The target is an Hpt domain-containing protein from Caulobacteraceae.

Target sequence: MSTDPLAALKRRFLDRCREDHDRLTAGLAGEELDRLVHRLAGIAGSFGFVELGETAARIDMARSEGVMPSRGDLEALSRALEALRDPDRSGAR

Starting nanobody, numbered sequentially along the chain: QVQLQESGGGLVQAGGSLRLSCAASGSIDPIVNATWYRQAPGKQREWVATMLVFGITKYASSVEGRFTLSRDNAKNTVYLQMNSLKPEDTAVYYCNLMTIDDEYWGQGTQVTVSS

Predicted starting complex, target first:
Amino acid sequence: MSTDPLAALKRRFLDRCREDHDRLTAGLAGEELDRLVHRLAGIAGSFGFVELGETAARIDMARSEGVMPSRGDLEALSRALEALRDPDRSGAR
Amino acid sequence: QVQLQESGGGLVQAGGSLRLSCAASGSIDPIVNATWYRQAPGKQREWVATMLVFGITKYASSVEGRFTLSRDNAKNTVYLQMNSLKPEDTAVYYCNLMTIDDEYWGQGTQVTVSS
């Protein structure tokens, strides 16, 4: 198996996403949620997860404007993070 | 703590070129997102360009075709080559770098384009 540095970095990202999904499921809110979505908005696209990044960006923008994020966007975020736990959908091989 | 050093700004005539650099000091995790923003006096900060970890670059329509991102991985440095500069490009340019866990901002470098 190749020890591609980009593959290792993608695995680190997916490990963080797994943690993020656990925290979100456990009721993460407030500033900690803001930091989670801000980070995803900034970096998910770098790993090819464009929809995840765009969903996080909509939530990040709403929060920065003092607006409640839509329930649909929050549900989409949770579903996207859950899907990344599946190696076939994340590409983590 | 990691600090970003922007450089390469200055005064240039319209039609001229400048190359901005954004270098991270200290030990930094791999950069996964590098972005340049700019803010002109009395205006909101505006997105200019982003480089993703796989080398994909994106540009604001106002600069596309004139500005080019690049990076030197050995130096942990990101560059913004700015060609065909216009007076409306006058602004303070800010570098933003993201790793998986952290985000860093520079203090900005002034670019002034005279007509």
């Amino acid at each position: 198996m190749s020890t591609d540095p980009l593959a290792a970095l993608k695995r680190r990202f997916l490990d963080r996403c797994r943690e993020d999904h656990d925290r979100l499921t456990a009721g993460l809110a407030g500033e900690e949620l803001d930091r989670l979505v801000h980070r995803l908005a900034g970096i998910a696209g770098s790993f090819g997860f464009v929809e995840l990044g765009e969903t996080a960006a909509r939530i990040d923008m709403a929060r920065s404007e003092g607006v409640m994020p839509s329930r649909g966007d929050l549900e989409a975020l949770s579903r996207a993070l859950e899907a990344l736990r599946d190696p076939d959908r994340s590409g983590a091989r | 703590q990691v600090q970003l050093q922007e450089s390469g700004g200055g005064l240039v005539q319209a039609g001229g070129s400048l190359r901005l650099s954004c270098a991270a000091s200290g030990s930094i995790d791999p950069i996964v997102n590098a972005t340049w923003y700019r803010q002109a006096p009395g205006k909101q900060r505006e997105w200019v360009a982003t480089m993703l970890v796989f080398g994909i670059t994106k540009y604001a329509s106002s600069v596309e075709g004139r500005f080019t991102l690049s990076r030197d991985n050995a130096k942990n440095t990101v560059y913004l080559q700015m060609n065909s500069l216009k007076p409306e490009d006058t602004a303070v340019y800010y570098c933003n770098l993201m790793t998986i866990d952290d985000e860093y901002w520079g203090q900005g470098t002034q670019v002034t384009v005279s007509s």

All structures and binding outcomes described here are computed predictions, not measurements.

Q: Is the binder with P30→V predicted to be stronger, weaker or unchanged?

A: Stronger. In the binder's CDR1, P30 rests against the target's L9, and valine keeps that contact. Both are nonpolar and suit a leucine, so the contacts alone do not explain the gain. Replacing proline's rigid ring may let the loop settle more comfortably. P30→V is carried forward.

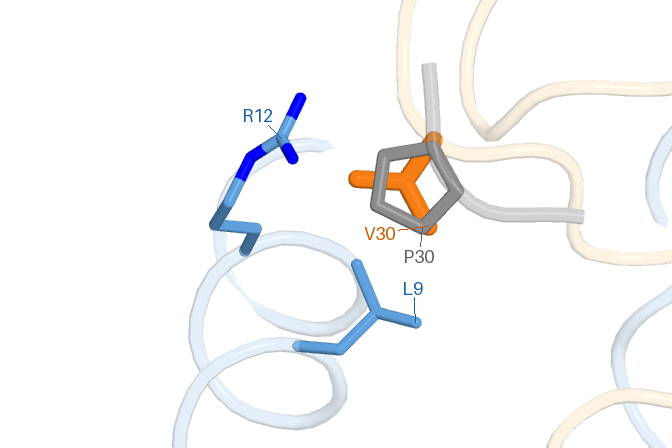
P30→V beside the target's L9 and R12, with the old side chain in gray, the new one in orange and target residues in blue. Only one of the repeated predictions is pictured each time, with dashes for its possible hydrogen bonds; a bond that most other predictions lack is treated as absent in the text.

Q: Would L52→N + F54→G likely compromise the binder's hold on the target?

A: Unlikely; the hold is predicted to tighten. Both mutations lie in CDR2. Position 52 only grazes the target's S46, before and after. F54 lies against the target's L6, while glycine makes no lasting contact. The binder's V53 shifts from S46 onto L6, and its N33 gains a hydrogen bond to S46. Removing the bulky ring may let these neighbours fit better, but neither mutation can be credited alone. Both join the best design so far.

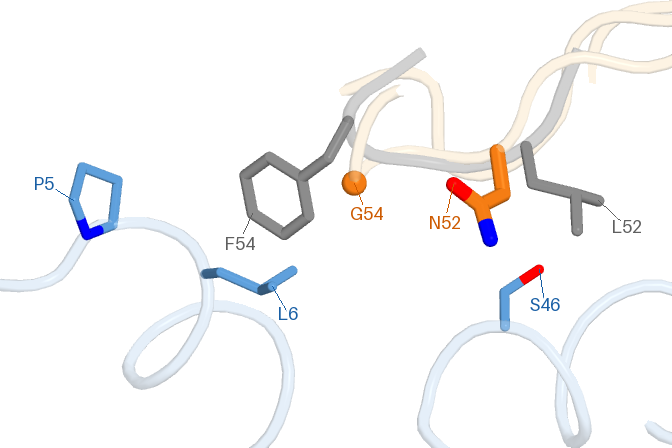
L52→N + F54→G, with the target's P5, L6 and S46.

Q: Is the D101→E variant predicted to bind the target more strongly?

A: No, it appears comparable. D101, in CDR3, forms a salt bridge with the target's R16 and a backbone hydrogen bond with its R39. Glutamate preserves both and also lies against R16. The same charge on a longer side chain seems to do the same job, and D101 stays.

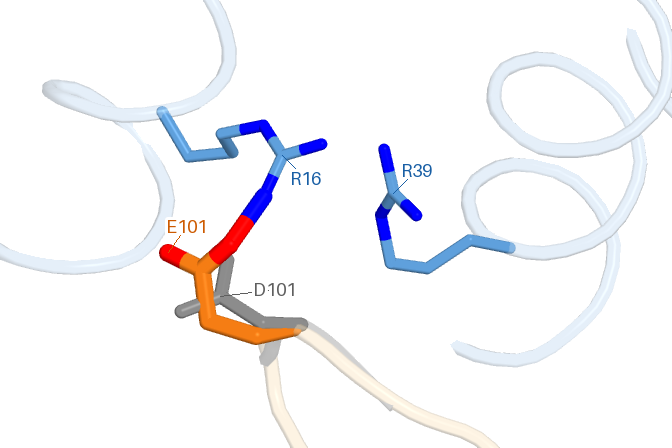
D101→E, with the target's R16 and R39.

Q: Is E103→D a favourable change for predicted binding?

A: It is neutral. E103, in CDR3, hydrogen-bonds to the target's H38, whereas the shorter aspartate only brushes H38 and R39. The binder's N96 picks up a hydrogen bond to H38, which may compensate, and other contacts are traded across the interface. E103 is retained.

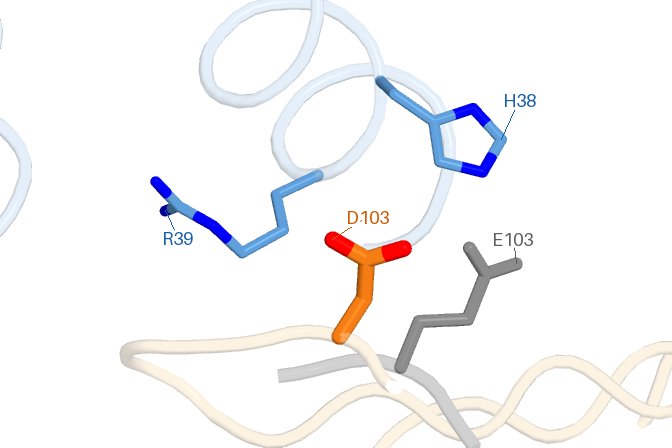
E103→D, with the target's H38 and R39.

Q: Is D29→G tolerated without loss of predicted affinity?

A: No, predicted affinity falls. D29, in CDR1, makes a salt bridge with the target's R12. Glycine has no side chain to answer that positive charge and keeps no stable contact. The missing charge pair is the likely cause, perhaps along with a floppier loop. D29 stays.

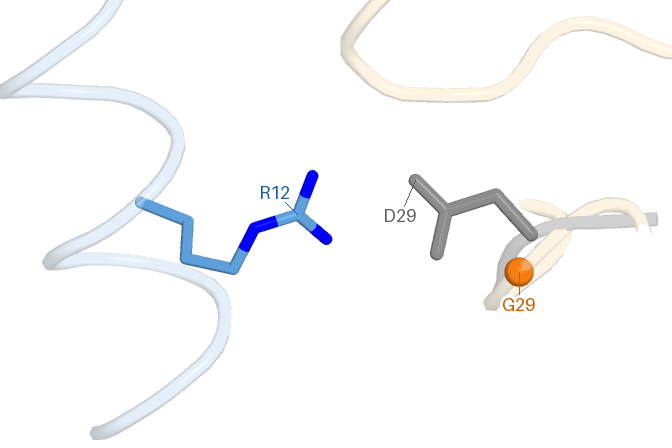
D29→G, with the target's R12.

Q: Where does M98→W belong: predicted stronger binder, weaker binder or no change?

A: Stronger binder. M98, in CDR3, lies over the target's H38, G42 and I43, and tryptophan extends that coverage to R39. A glycine leaves room on a helix surface, which the broad ring plausibly fills. Nearby, the binder's N33 gives up its hydrogen bonds to the target's G42 and S46, while V32 and V53 gain backbone hydrogen bonds with S46. W98 is carried forward.

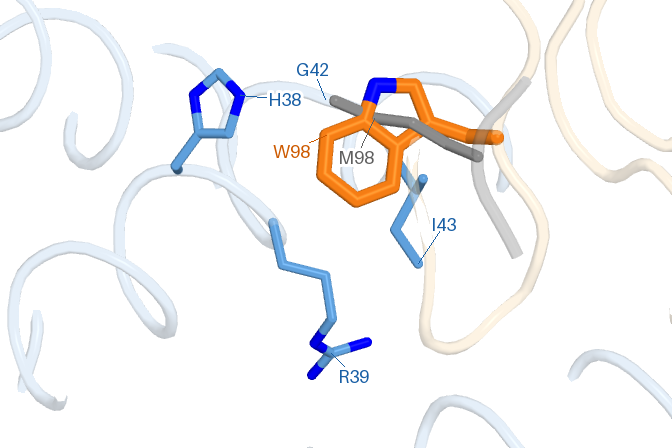
M98→W, with the target's H38, R39, G42 and I43.

Q: Would V32→D be expected to loosen the binder's grip?

A: Yes, the predicted loss is large. V32, in CDR1, nestles against the target's I43 and F47 and makes a backbone hydrogen bond with S46. With aspartate, the binder cannot be placed reliably, so its new contacts are unknown. Burying a charge against these oily side chains would probably be costly. V32 stays.

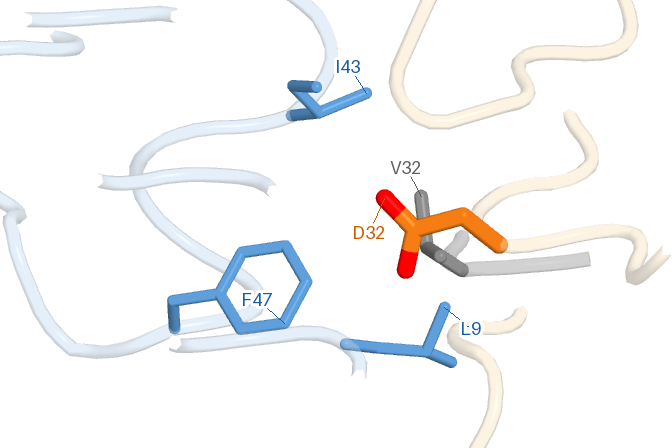
V32→D, with the target's L9, I43 and F47.

Q: Does the N33→L variant bind more strongly in the prediction?

A: No, it appears to bind more weakly. N33, in CDR1, sits against the target's S46, while leucine touches I43 instead. A nonpolar contact might look attractive, but leucine cannot form the side-chain hydrogen bonds that asparagine makes with S46 and the G42 backbone in some earlier variants. This spot seems to prefer a polar group, and N33 is kept.

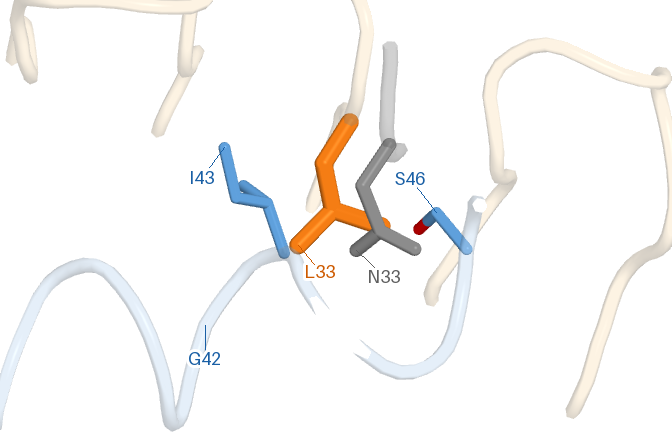
N33→L, with the target's G42, I43 and S46.

Q: Would W98→K count as a favourable change in the modelled binding?

A: No, it is strongly unfavourable. Lysine keeps the CDR3 contacts with the target's G42 and I43 but loses H38 and R39. The backbone hydrogen bonds from the binder's V32 and V53 to S46 also go, though N33 regains its bond to G42. A thin, flexible chain may replace a flat ring poorly, but the contacts do not fully explain so large a drop. W98 stays.

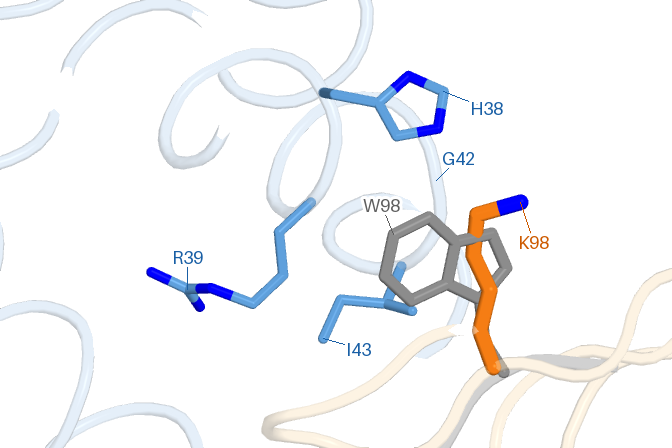
W98→K, with the target's H38, R39, G42 and I43.

Q: Can the binder take V30→I without losing predicted affinity?

A: Yes, with predicted affinity about unchanged. Both branched, nonpolar side chains rest on the target's L9 from CDR1. Isoleucine's extra carbon finds no new partner, which may be why it adds nothing. The best design so far keeps V30.

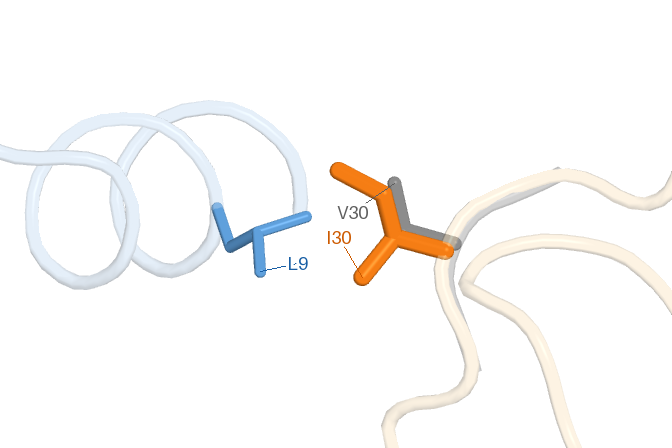
V30→I, with the target's L9.

Q: Does W98→N give a stronger, weaker or unchanged binder in the prediction?

A: A weaker binder. Asparagine touches the target's I43 and hydrogen-bonds to R39, but leaves H38 and G42 uncovered. The binder's N33 and T99 gain hydrogen bonds, while V32 and V53 lose theirs to the target's S46. The new polar contacts apparently cannot repay the loss of the ring's broad surface. W98 is retained.

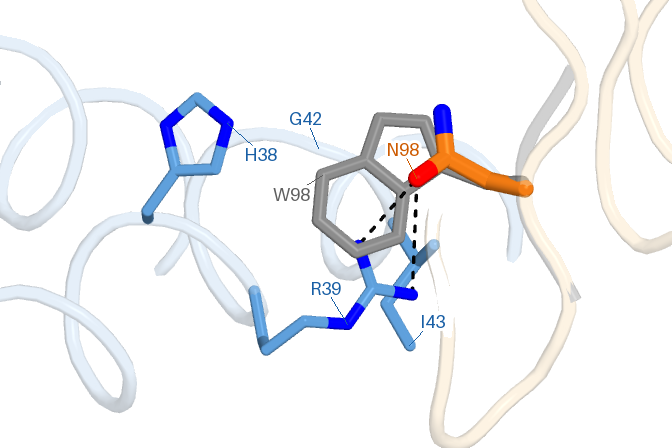
W98→N, with the target's H38, R39, G42 and I43.

Q: Is D101→L likely to compromise the hold on the target?

A: Unlikely; the predicted hold stays about the same. Leucine gives up the CDR3 salt bridge with the target's R16 but lies against that arginine, and the hydrogen bonds around the target's S46 rearrange. Since aspartate, glutamate and leucine all fare similarly, charge seems dispensable here. D101 remains.

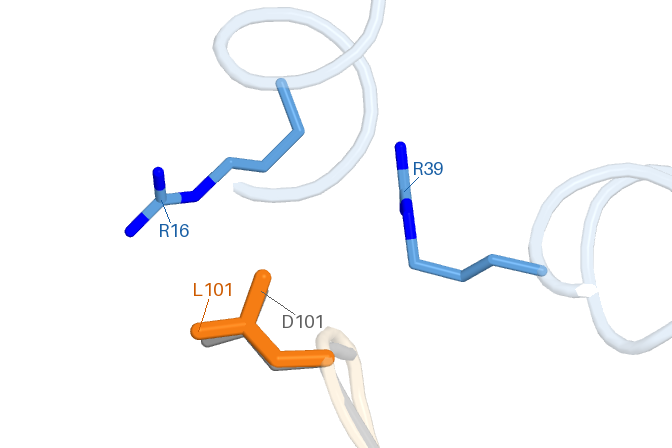
D101→L, with the target's R16 and R39.

Q: Is stronger binding predicted for the N52→H variant?

A: Yes, it appears to bind more strongly. In CDR2, N52 now rests against the target's S46, and histidine keeps that contact while adding a hydrogen bond. The binder's N33 recovers its hydrogen bonds to the target's G42 and S46, and V53 reaches L9, although V32 and V53 lose their backbone bonds to S46. The polar ring may fit this spot particularly well. H52 enters the best design so far.

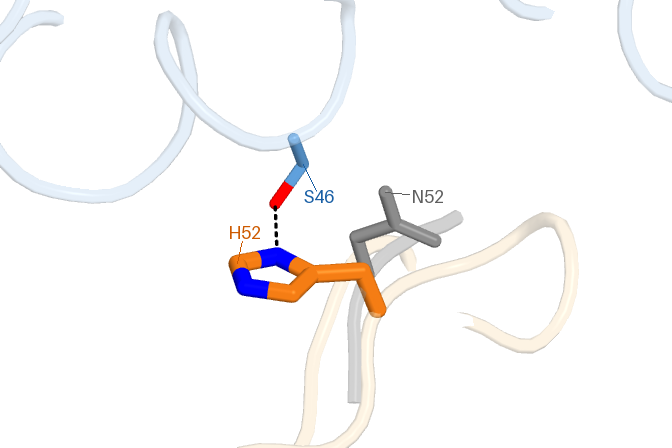
N52→H, with the target's S46.

Q: Is W98→R favourable for binding, as modelled?

A: It is neither favourable nor harmful. Arginine keeps the target's G42 and I43 but loses H38 and R39, and the binder's E103 no longer leans on H38. Lysine touched the same residues and fared far worse, so neither those contacts nor positive charge explains the difference. Arginine's flat end may partly mimic a ring, though this variant also carries H52, which the lysine variant lacked. W98 stays.

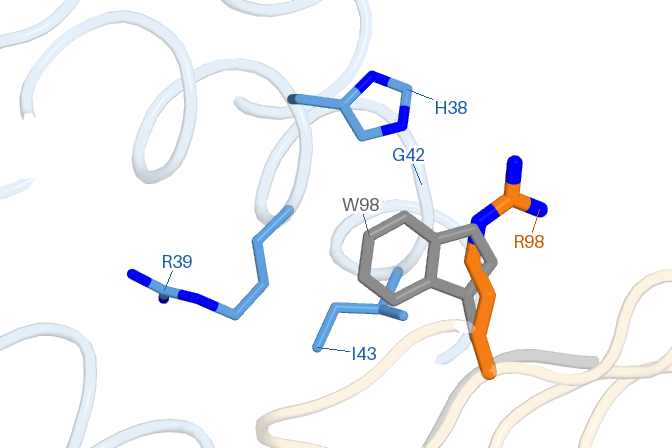
W98→R, with the target's H38, R39, G42 and I43.

Q: Is H52→S tolerated with no drop in computed affinity?

A: No, computed affinity declines. Serine still touches and hydrogen-bonds to the target's S46, and the binder's V32 even gains contact with L9, so the contacts do not account for the loss. A hydrogen bond alone seems insufficient at this CDR2 position, and histidine's size or shape may matter. H52 is kept.

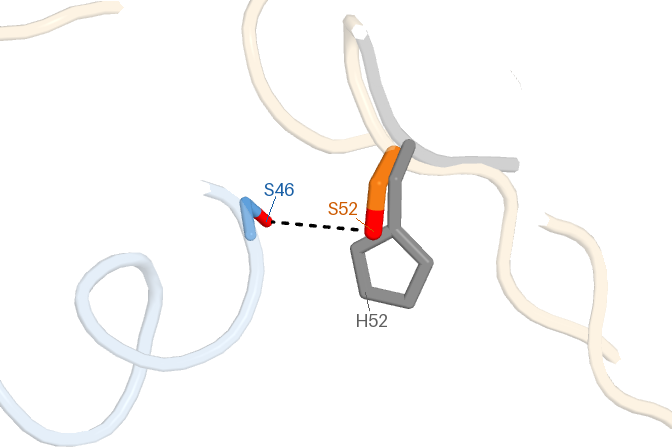
H52→S, with the target's S46.

Q: Which prediction fits G54→N + T99→I: stronger binder, weaker binder or no change?

A: Weaker binder. In CDR2, G54 skims the target's L6, and asparagine only skims L6 and S46. In CDR3, T99 grazes the target's I43, while isoleucine makes no consistent contact. The binder's D101 gains contact with R39, but I100 comes away from the target's L9, F13 and F47. That lost nonpolar packing is a plausible cause, though it cannot be assigned to either mutation. Neither is kept.

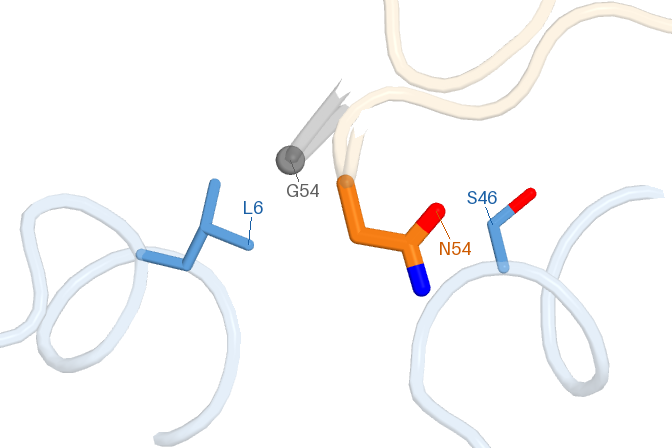
G54→N, with the target's L6 and S46.

The best design overall carries P30→V + L52→H + F54→G + M98→W. It is predicted to bind far better than the starting nanobody, and its interface is modelled with confidence.

Final sequence: QVQLQESGGGLVQAGGSLRLSCAASGSIDVIVNATWYRQAPGKQREWVATMHVGGITKYASSVEGRFTLSRDNAKNTVYLQMNSLKPEDTAVYYCNLWTIDDEYWGQGTQVTVSS

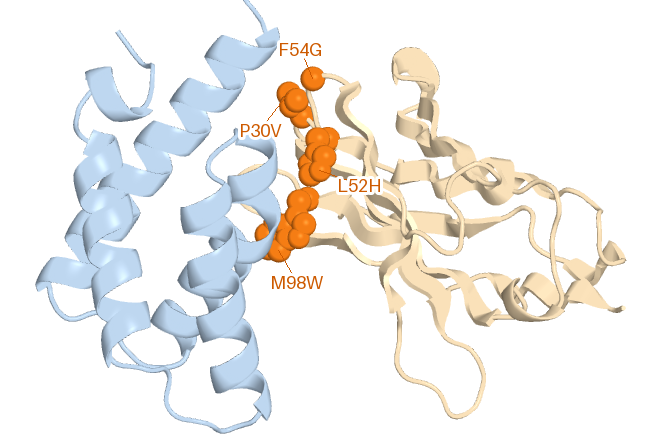
The final complex, with the target in pale blue, the binder in pale orange and side chains that differ from the start as orange spheres.

The predictions favour a binder that covers the target's helical patch of L6, L9, F13, I43 and F47 with nonpolar side chains. The binder's V30, V32, V53 and I100 do this, with isoleucine serving equally at position 30. Over the target's H38, R39, G42 and I43, they favour a large, flat side chain at position 98: tryptophan improves on methionine, and arginine matches it alongside H52.

Around the target's S46 and the G42 backbone, they favour polar partners, namely the binder's N33 and H52. An acid at position 29 appears valuable for pairing with the target's R12. The binder's position 101 is more forgiving, accepting glutamate or leucine, and 103 accepts either acid. Glycine at 54 works well, though its own contribution is never isolated.

The predictions weigh most heavily against aspartate at binder position 32 and lysine at 98. They also disfavour glycine at 29, leucine at 33, serine at 52, asparagine at 98, and the pairing of N54 with I99, which loosens I100's contact with the nonpolar patch.